# A minibinder on a Streptomyces STAS domain

The starting design was an 80-residue helical minibinder, set against a STAS domain-containing protein from Streptomyces. All structures and outcomes here were computed rather than measured, and may not reflect real binding.

Target sequence: MRIPFTVTHTRSDRGRADVLSPAGEIDHEARPALERTLDALSRPVGQVHLDMARVTFMDSAGLHFLARLELLVGLDGGRLRVTGLGAQPSRVVDLARTLPSLPDLLVSADCVR

Starting binder sequence: PSDLEHVIEQLEEAIKELEEGKTTVDDAKQPGQAFGGYEGFKGKTRIASERLARDARKAKTAEELIQTYKDAVEAFKKQL

Predicted starting complex, target first:
């Protein structure tokens, strides 16, 4: 049985800092969990750390999530940090940036690979 | 160019590279992973895109991936 996709969401007691740690494969089936995660962010968003170290695969569902997260954080004047973006997810992000609609995906984020 | 036109171009380039033996199956899957199921697409384009995502993920050979990409290009061109 394949391990189900999950998102661990941790909030700092001392401020608006959120750590999001998805694990598994981000595809069509991950969308409900990802949407619940975005809905659960305390607004206005302060600091968000997206830890992608446990994500082994992503497709366009992941791109959509990244774009929405980046937009939401930016609208609130927060800061987005992305770590652990593996080889496959990195290549998918690079291709997404070739789309006329997404050339700036993750450009405003502090991205450590 | 539009997002749809761009995706068609990327898939056609991947087909060409597969046919010429200039890429591996795993590397050639990246366009299907990035663009299959893209939520910026709507209607029939979105449906074709979701099929692209599923079929590209299952493809094990260059021939299978080429056919998947050709089918997607055909469906996408009908939406231009």

The binder's second helix lay against the target's Phe57, Gln88, Arg91 and Leu95, and the loop after it ran past target Ser60 and His64. Its first helix met the target stretch from Thr98 to Ser101, while its third brought arginines toward charged patches. Each mutant changed one residue in the current lead, the best design so far, which at first was the starting design.

## The third helix and the glycine loop

The first mutant had leucine in place of the binder's Arg46, which sat near another positive charge, the target's Arg31. Per the model, binding moved downward relative to the current lead, and the mutation was dropped. Leu46 made no lasting contact with the target, although binder Gln30 gained a hydrogen bond to target Gln88. The contacts did not explain why removing an apparent repulsion hurt.

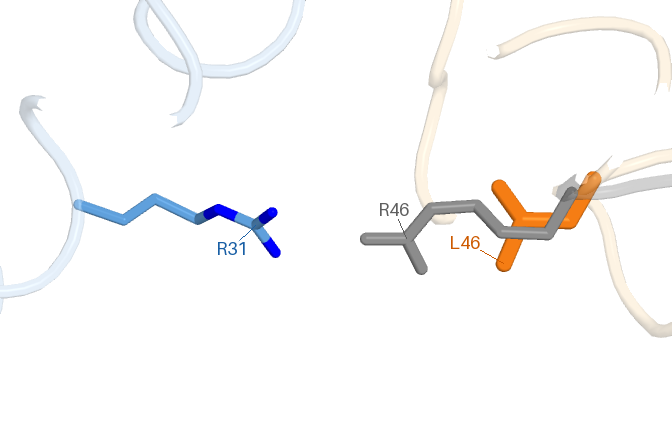
Leucine in place of binder Arg46 near target Arg31, with the old side chain gray, the new one orange and the target's residues blue. The close-ups each come from a single predicted structure, whose polar contacts are dashed; the text counts only contacts that most of the models share.

Next came phenylalanine in place of binder Gly36, a loop residue whose backbone hydrogen-bonded to target Ser60. This mutant was expected to bind far less avidly than the current lead. The backbone bond survived, but the ring found no partner. The loop may have needed a backbone shape that glycine adopts more easily than other residues.

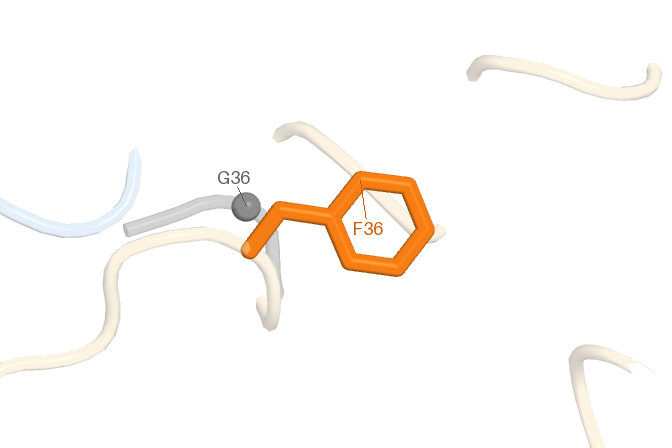
Phenylalanine in place of binder Gly36, with no target residue near enough to draw.

Aspartate was tried in place of binder Arg57, which formed salt bridges with the target's Glu25 and Asp27, rested on its Phe57 and lay near its Arg2. The predicted change in binding was a decrease. Asp57 held none of those contacts, and the hydrogen bonds from binder His6 to the target's Thr98 backbone and from binder Tyr38 to target Ser60 also disappeared. An acid was probably a poor neighbor for an already acidic patch.

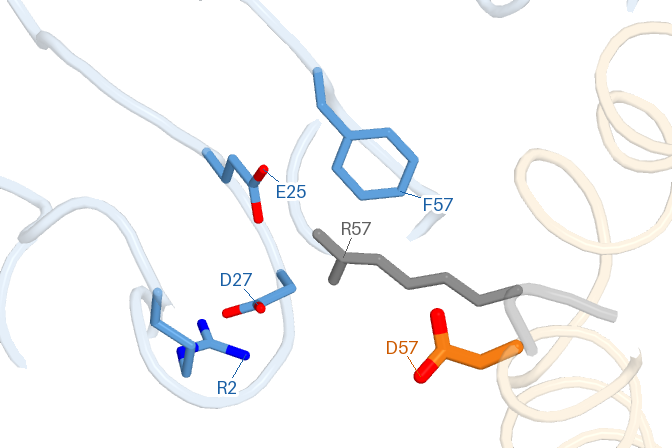
Aspartate in place of binder Arg57, with target Arg2, Glu25, Asp27 and Phe57.

## Around the target's Phe57 and Leu99

Phenylalanine went in place of binder Gln33, which touched target Phe57, hydrogen-bonded to Gln88 and made a backbone-to-backbone bond with Ser60. Engineered into the current lead, the mutation greatly tightened predicted binding, and this mutant became the new lead. Phe33 kept the backbone bond and lay against both Phe57 and Asp59 of the target. Binder Gln30 took over hydrogen bonding to Gln88, while binder Tyr38 lost its bond to Ser60. A broad aromatic face likely covered this surface better than an amide could.

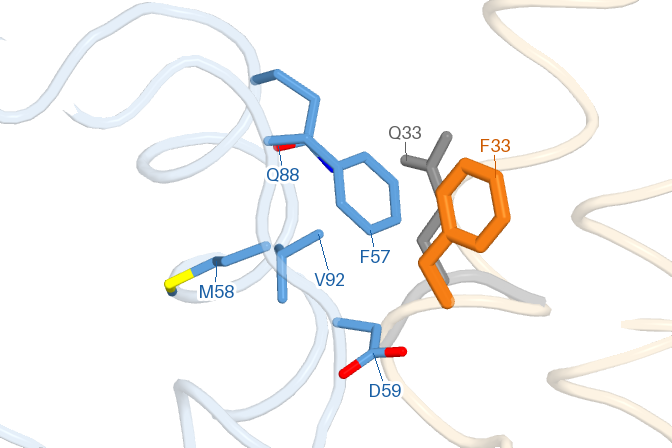
Phenylalanine in place of binder Gln33, with target Phe57, Met58, Asp59, Gln88 and Val92.

In the first helix, glutamate was put in place of binder Asp3, which leaned on target Leu99 and hydrogen-bonded to the side chain and backbone of Ser101. With this mutation, the modelled complex was much weaker, and the binder could no longer be placed reliably. The charge was the same, so the extra carbon may have pushed the acid past its hydrogen-bond partners.

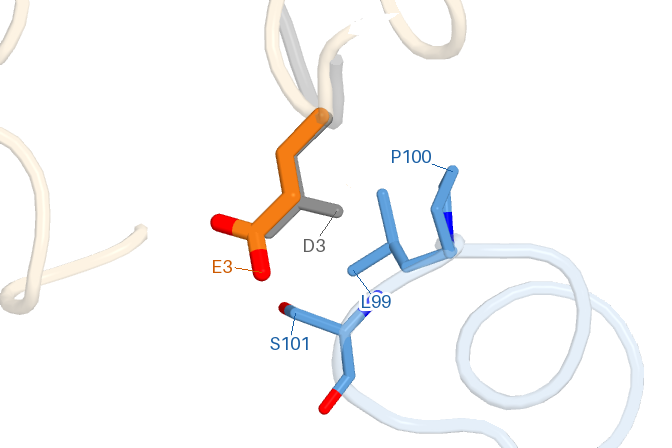
Glutamate in place of binder Asp3, overlaid on the lead's pose, with target Leu99, Pro100 and Ser101.

Another mutant carried proline in place of binder Tyr38, which in the current lead touched target Leu99 and hydrogen-bonded to Ser101. Computed binding fell sharply, and no dependable arrangement of the two chains emerged. Proline removed the aromatic ring and also restricts the backbone, and either could have upset the loop.

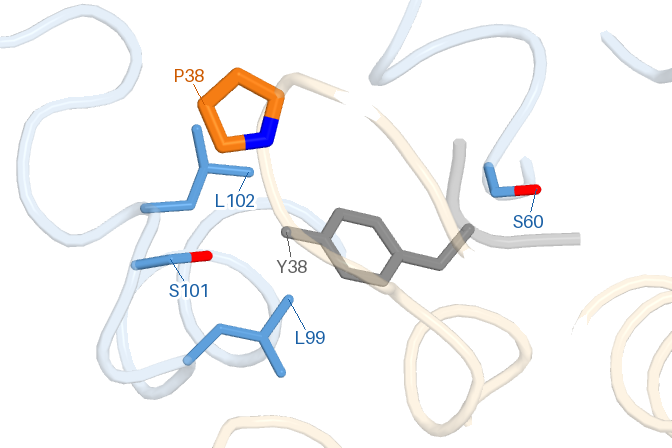
Proline in place of binder Tyr38, overlaid on the lead's pose, with target Ser60, Leu99, Ser101 and Leu102.

## The fourth helix, the loop and the acidic patch

Tyrosine was then tried in place of binder Phe76, a fourth-helix residue with no consistent target contact. The mutant was predicted to bind much less avidly than the current lead, and its position on the target became uncertain. No interface contact accounted for this. Perhaps the added hydroxyl disturbed the binder's own packing.

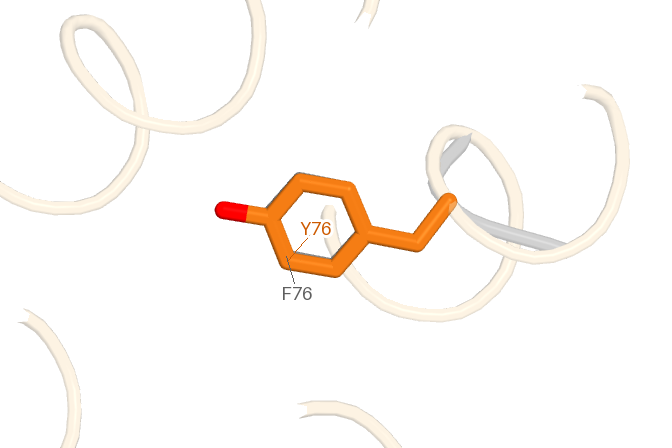
Tyrosine in place of binder Phe76, overlaid on the lead's pose, with no target residue within drawing range.

Glutamine went in place of binder Gly36, whose backbone still bonded to target Ser60. The computed effect on binding was a large decrease. Gln36 kept that bond, hydrogen-bonded to target Asp59 and pressed against Asp59 and Ser60, but binder Tyr38 lost its hold on target Leu99 and Ser101. An aromatic and a polar side chain had now both fared badly here, suggesting that the loop depended on glycine's small size or backbone freedom.

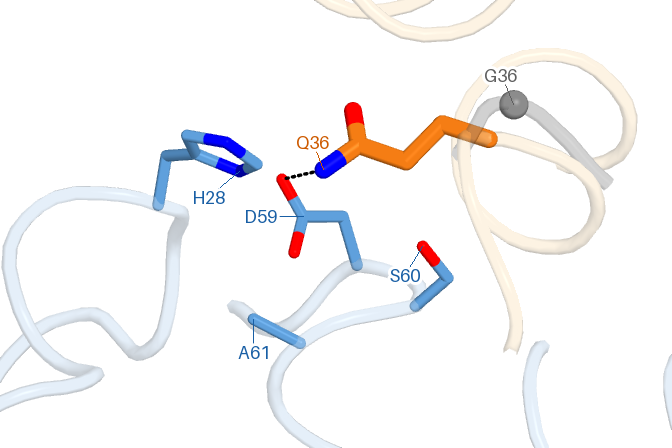
Glutamine in place of binder Gly36, with target His28, Asp59, Ser60 and Ala61.

Leucine was put in place of binder Arg57, which still paired with target Glu25 and Asp27, touched Phe57 and sat near Arg2. In the current lead, this mutation roughly preserved predicted binding, and it was not carried forward. Leu57 did not engage the target, and binder Tyr38 lost its bond to target Ser101. The salt bridges thus seemed to add little overall. Aspartate's earlier penalty may have come from its negative charge, though it was tested in a different lead.

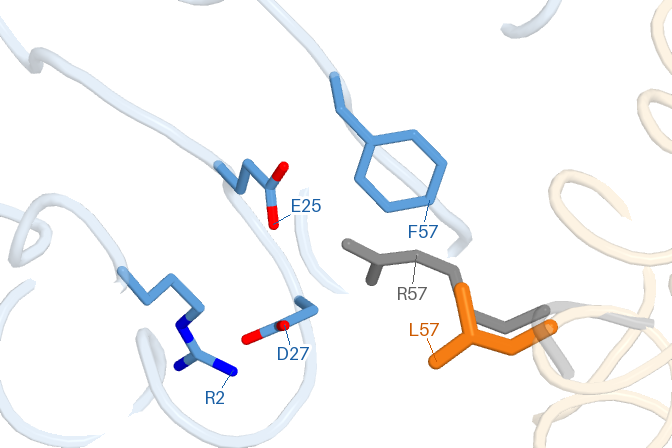
Leucine in place of binder Arg57, with target Arg2, Glu25, Asp27 and Phe57.

## Along the target's helices and at Leu99

Phenylalanine was tried in place of binder Gln30, which hydrogen-bonded to target Gln88 and lay against Arg91. Once it was introduced, the predicted complex was far weaker and had no trustworthy geometry. A ring could not supply the amide's hydrogen bond, and was probably too bulky for this polar spot.

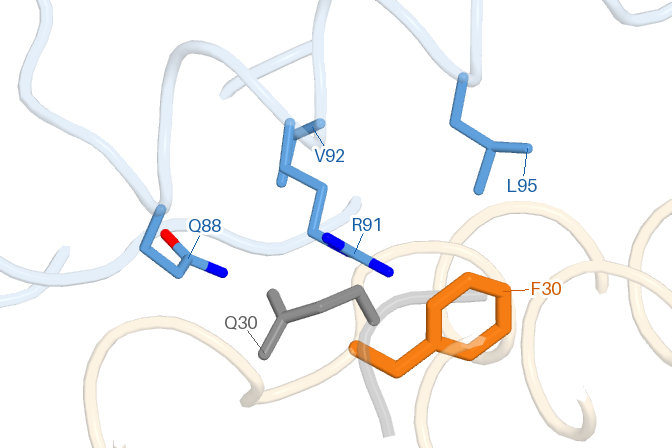
Phenylalanine in place of binder Gln30, with target Gln88, Arg91, Val92 and Leu95.

Histidine went in place of binder Phe35, which nestled against target Leu95 and Leu99. Per the model, binding moved steeply downward, and the docking was left in doubt. Leucines offer no hydrogen bonds from their side chains, so a smaller, polar ring likely suited them poorly.

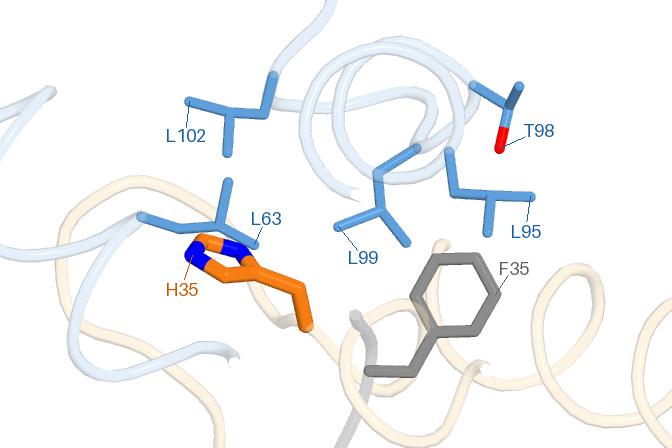
Histidine in place of binder Phe35, overlaid on the lead's pose, with target Leu63, Leu95, Thr98, Leu99 and Leu102.

The next mutant had arginine in place of binder Val7, which only grazed target Leu99. It was expected to bind far less avidly than the current lead. Arg7 did settle against Leu99, but neighboring His6 lost a hydrogen bond to target Thr98 and its packing on Thr98 and Leu99. The long, charged side chain seemed to have gained its contact by displacing more useful ones.

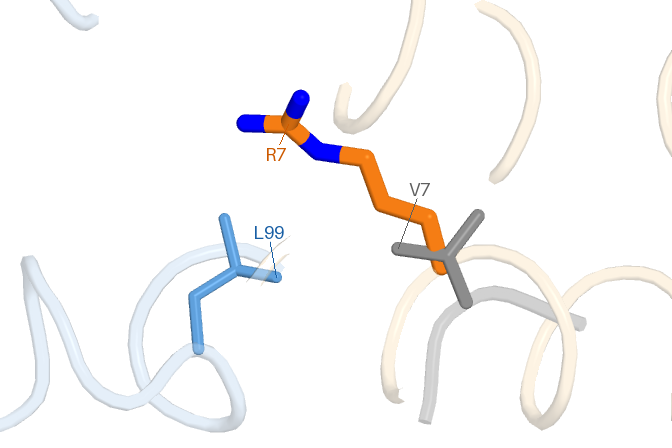
Arginine in place of binder Val7, with target Leu99.

Methionine was put in place of binder Phe33, which covered target Phe57 and Asp59 and bonded through its backbone to Ser60. The predicted change in binding was a decrease. Met33 retained the backbone bond and the Phe57 contact but no longer reached Asp59. Since glutamine had also missed Asp59, the ring's breadth probably mattered as well as its nonpolar character.

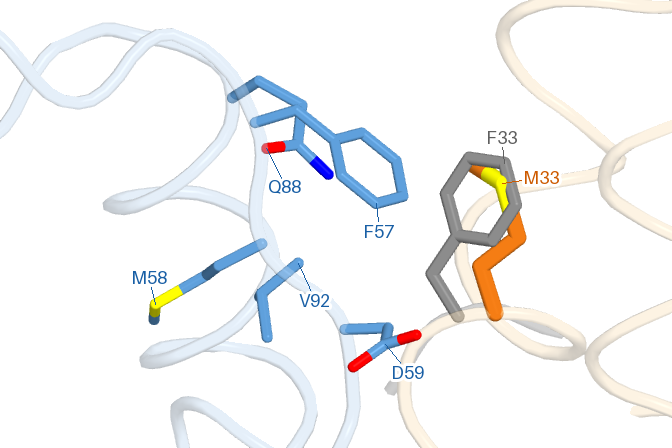
Methionine in place of binder Phe33, with target Phe57, Met58, Asp59, Gln88 and Val92.

In the loop, arginine was tried in place of binder Glu39, which formed a salt bridge with target Arg31 and touched His64. The mutation greatly loosened modelled binding and left the binder without a convincing placement. Reversing the charge presumably turned attraction to Arg31 into repulsion.

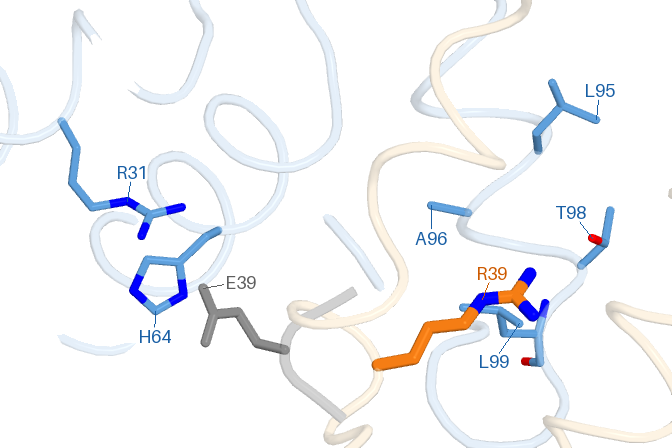
Arginine in place of binder Glu39, overlaid on the lead's pose, with target Arg31, His64, Leu95, Ala96, Thr98 and Leu99.

## The second helix against Arg91, Val92 and Leu95

Phenylalanine went in place of binder Ala34, whose methyl group met target Val92 and Leu95. With it, the computed complex was much weaker. Phe34 touched those residues and also target Leu63, Ala96 and Leu99, but binder Phe35 lost its contact with Leu95. Despite its wider reach, the ring may have overfilled the space and shifted its neighbor.

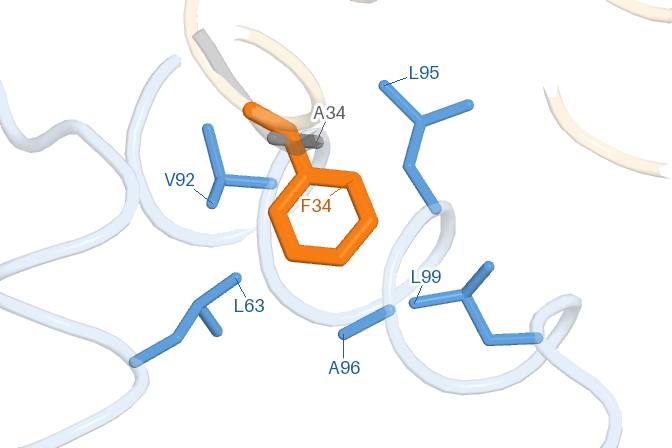
Phenylalanine in place of binder Ala34, with target Leu63, Val92, Leu95, Ala96 and Leu99.

Serine was also tried in place of binder Ala34, against the same Val92 and Leu95. Predicted binding dropped a long way, and the model could not settle on how the chains met. Serine is small, but its hydroxyl probably lacked a partner in these greasy surroundings. Together, the two mutants suggested a site for something both small and nonpolar.

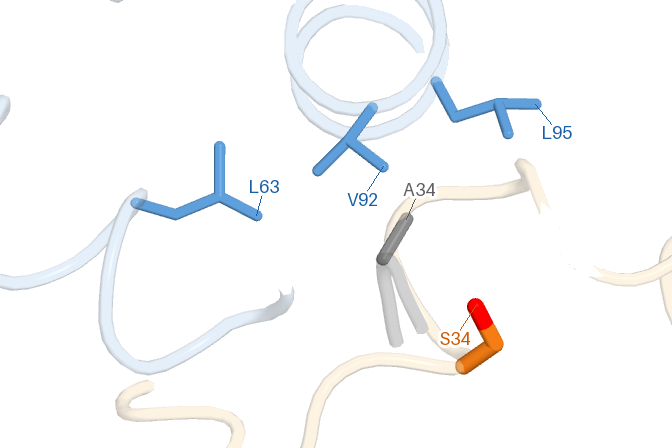
Serine in place of binder Ala34, overlaid on the lead's pose, with target Leu63, Val92 and Leu95.

Valine was put in place of binder Pro31, which rested on target Leu95. This mutant was expected to bind more avidly than the current lead, and it took over as lead, keeping Phe33. Val31 touched the same leucine, while binder Tyr38 lost its hydrogen bond to target Ser101. The contacts did not explain the gain. Valine may have fitted more snugly, or steadied the helix by supplying the backbone NH that proline lacks.

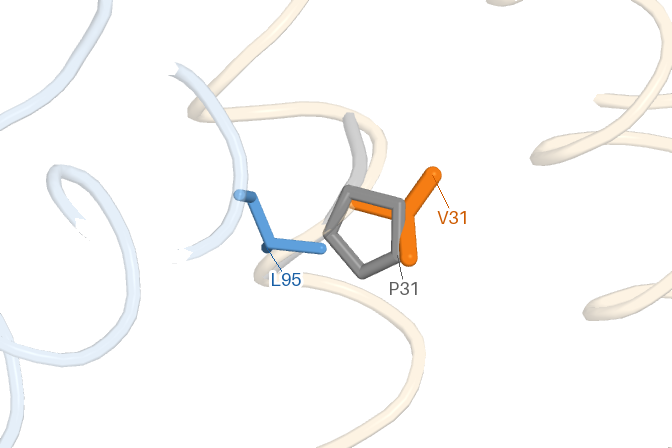
Valine in place of binder Pro31, with target Leu95.

Glutamate went in place of the binder's Asp27, which in the current lead formed a salt bridge with target Arg91. The model showed essentially no change in binding, so aspartate stayed. Glu27 kept the salt bridge, though binder Glu39 lost a hydrogen bond to target His64. Arginine's flexible side chain could probably meet an acid of either length.

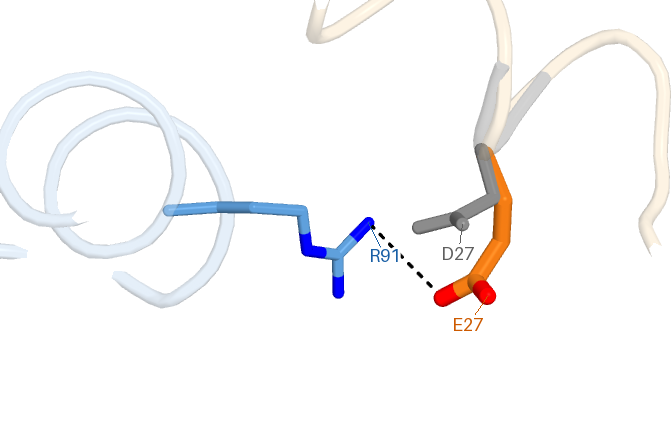
Glutamate in place of binder Asp27, with target Arg91.

## What this target wants from a binder

The best design carried phenylalanine in place of Gln33 and valine in place of Pro31. It had a confidently modelled interface and was predicted to bind far better than the starting design.

Final binder sequence: PSDLEHVIEQLEEAIKELEEGKTTVDDAKQVGFAFGGYEGFKGKTRIASERLARDARKAKTAEELIQTYKDAVEAFKKQL

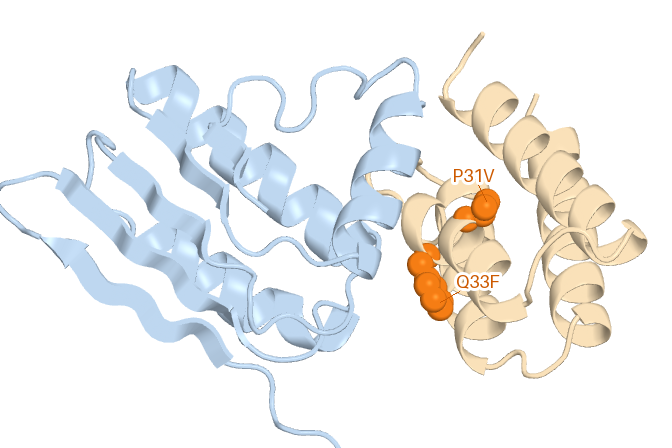
The whole final complex, with the target pale blue, the binder pale orange and the side chains that differ from the start as orange spheres.

The predictions favored a closely fitted nonpolar center on the binder's second helix. That meant an aromatic ring at position 33 over target Phe57 and Asp59, valine at 31 against Leu95, alanine at 34 against Val92 and Leu95, and phenylalanine at 35 against Leu95 and Leu99. In the following loop, they favored glycine at 36 beside target Ser60 and tyrosine over proline at 38.

Around that center, they favored matched polar partners: the binder's short Asp3 for target Ser101, Gln30 for Gln88, and an acid at 39 for Arg31. Binder position 27 accepted either acid opposite target Arg91, and position 57 tolerated leucine as well as arginine.

The changes to avoid, by these predictions, were added bulk at binder positions 7, 30, 34 and 36, polar groups at 34 and 35, a positive charge at 39 and a negative one at 57. Binder Arg46 and Phe76 were also best left alone, although their contacts gave no reason why. Touching more of the target was not enough, especially when a new side chain cost its neighbors their own contacts.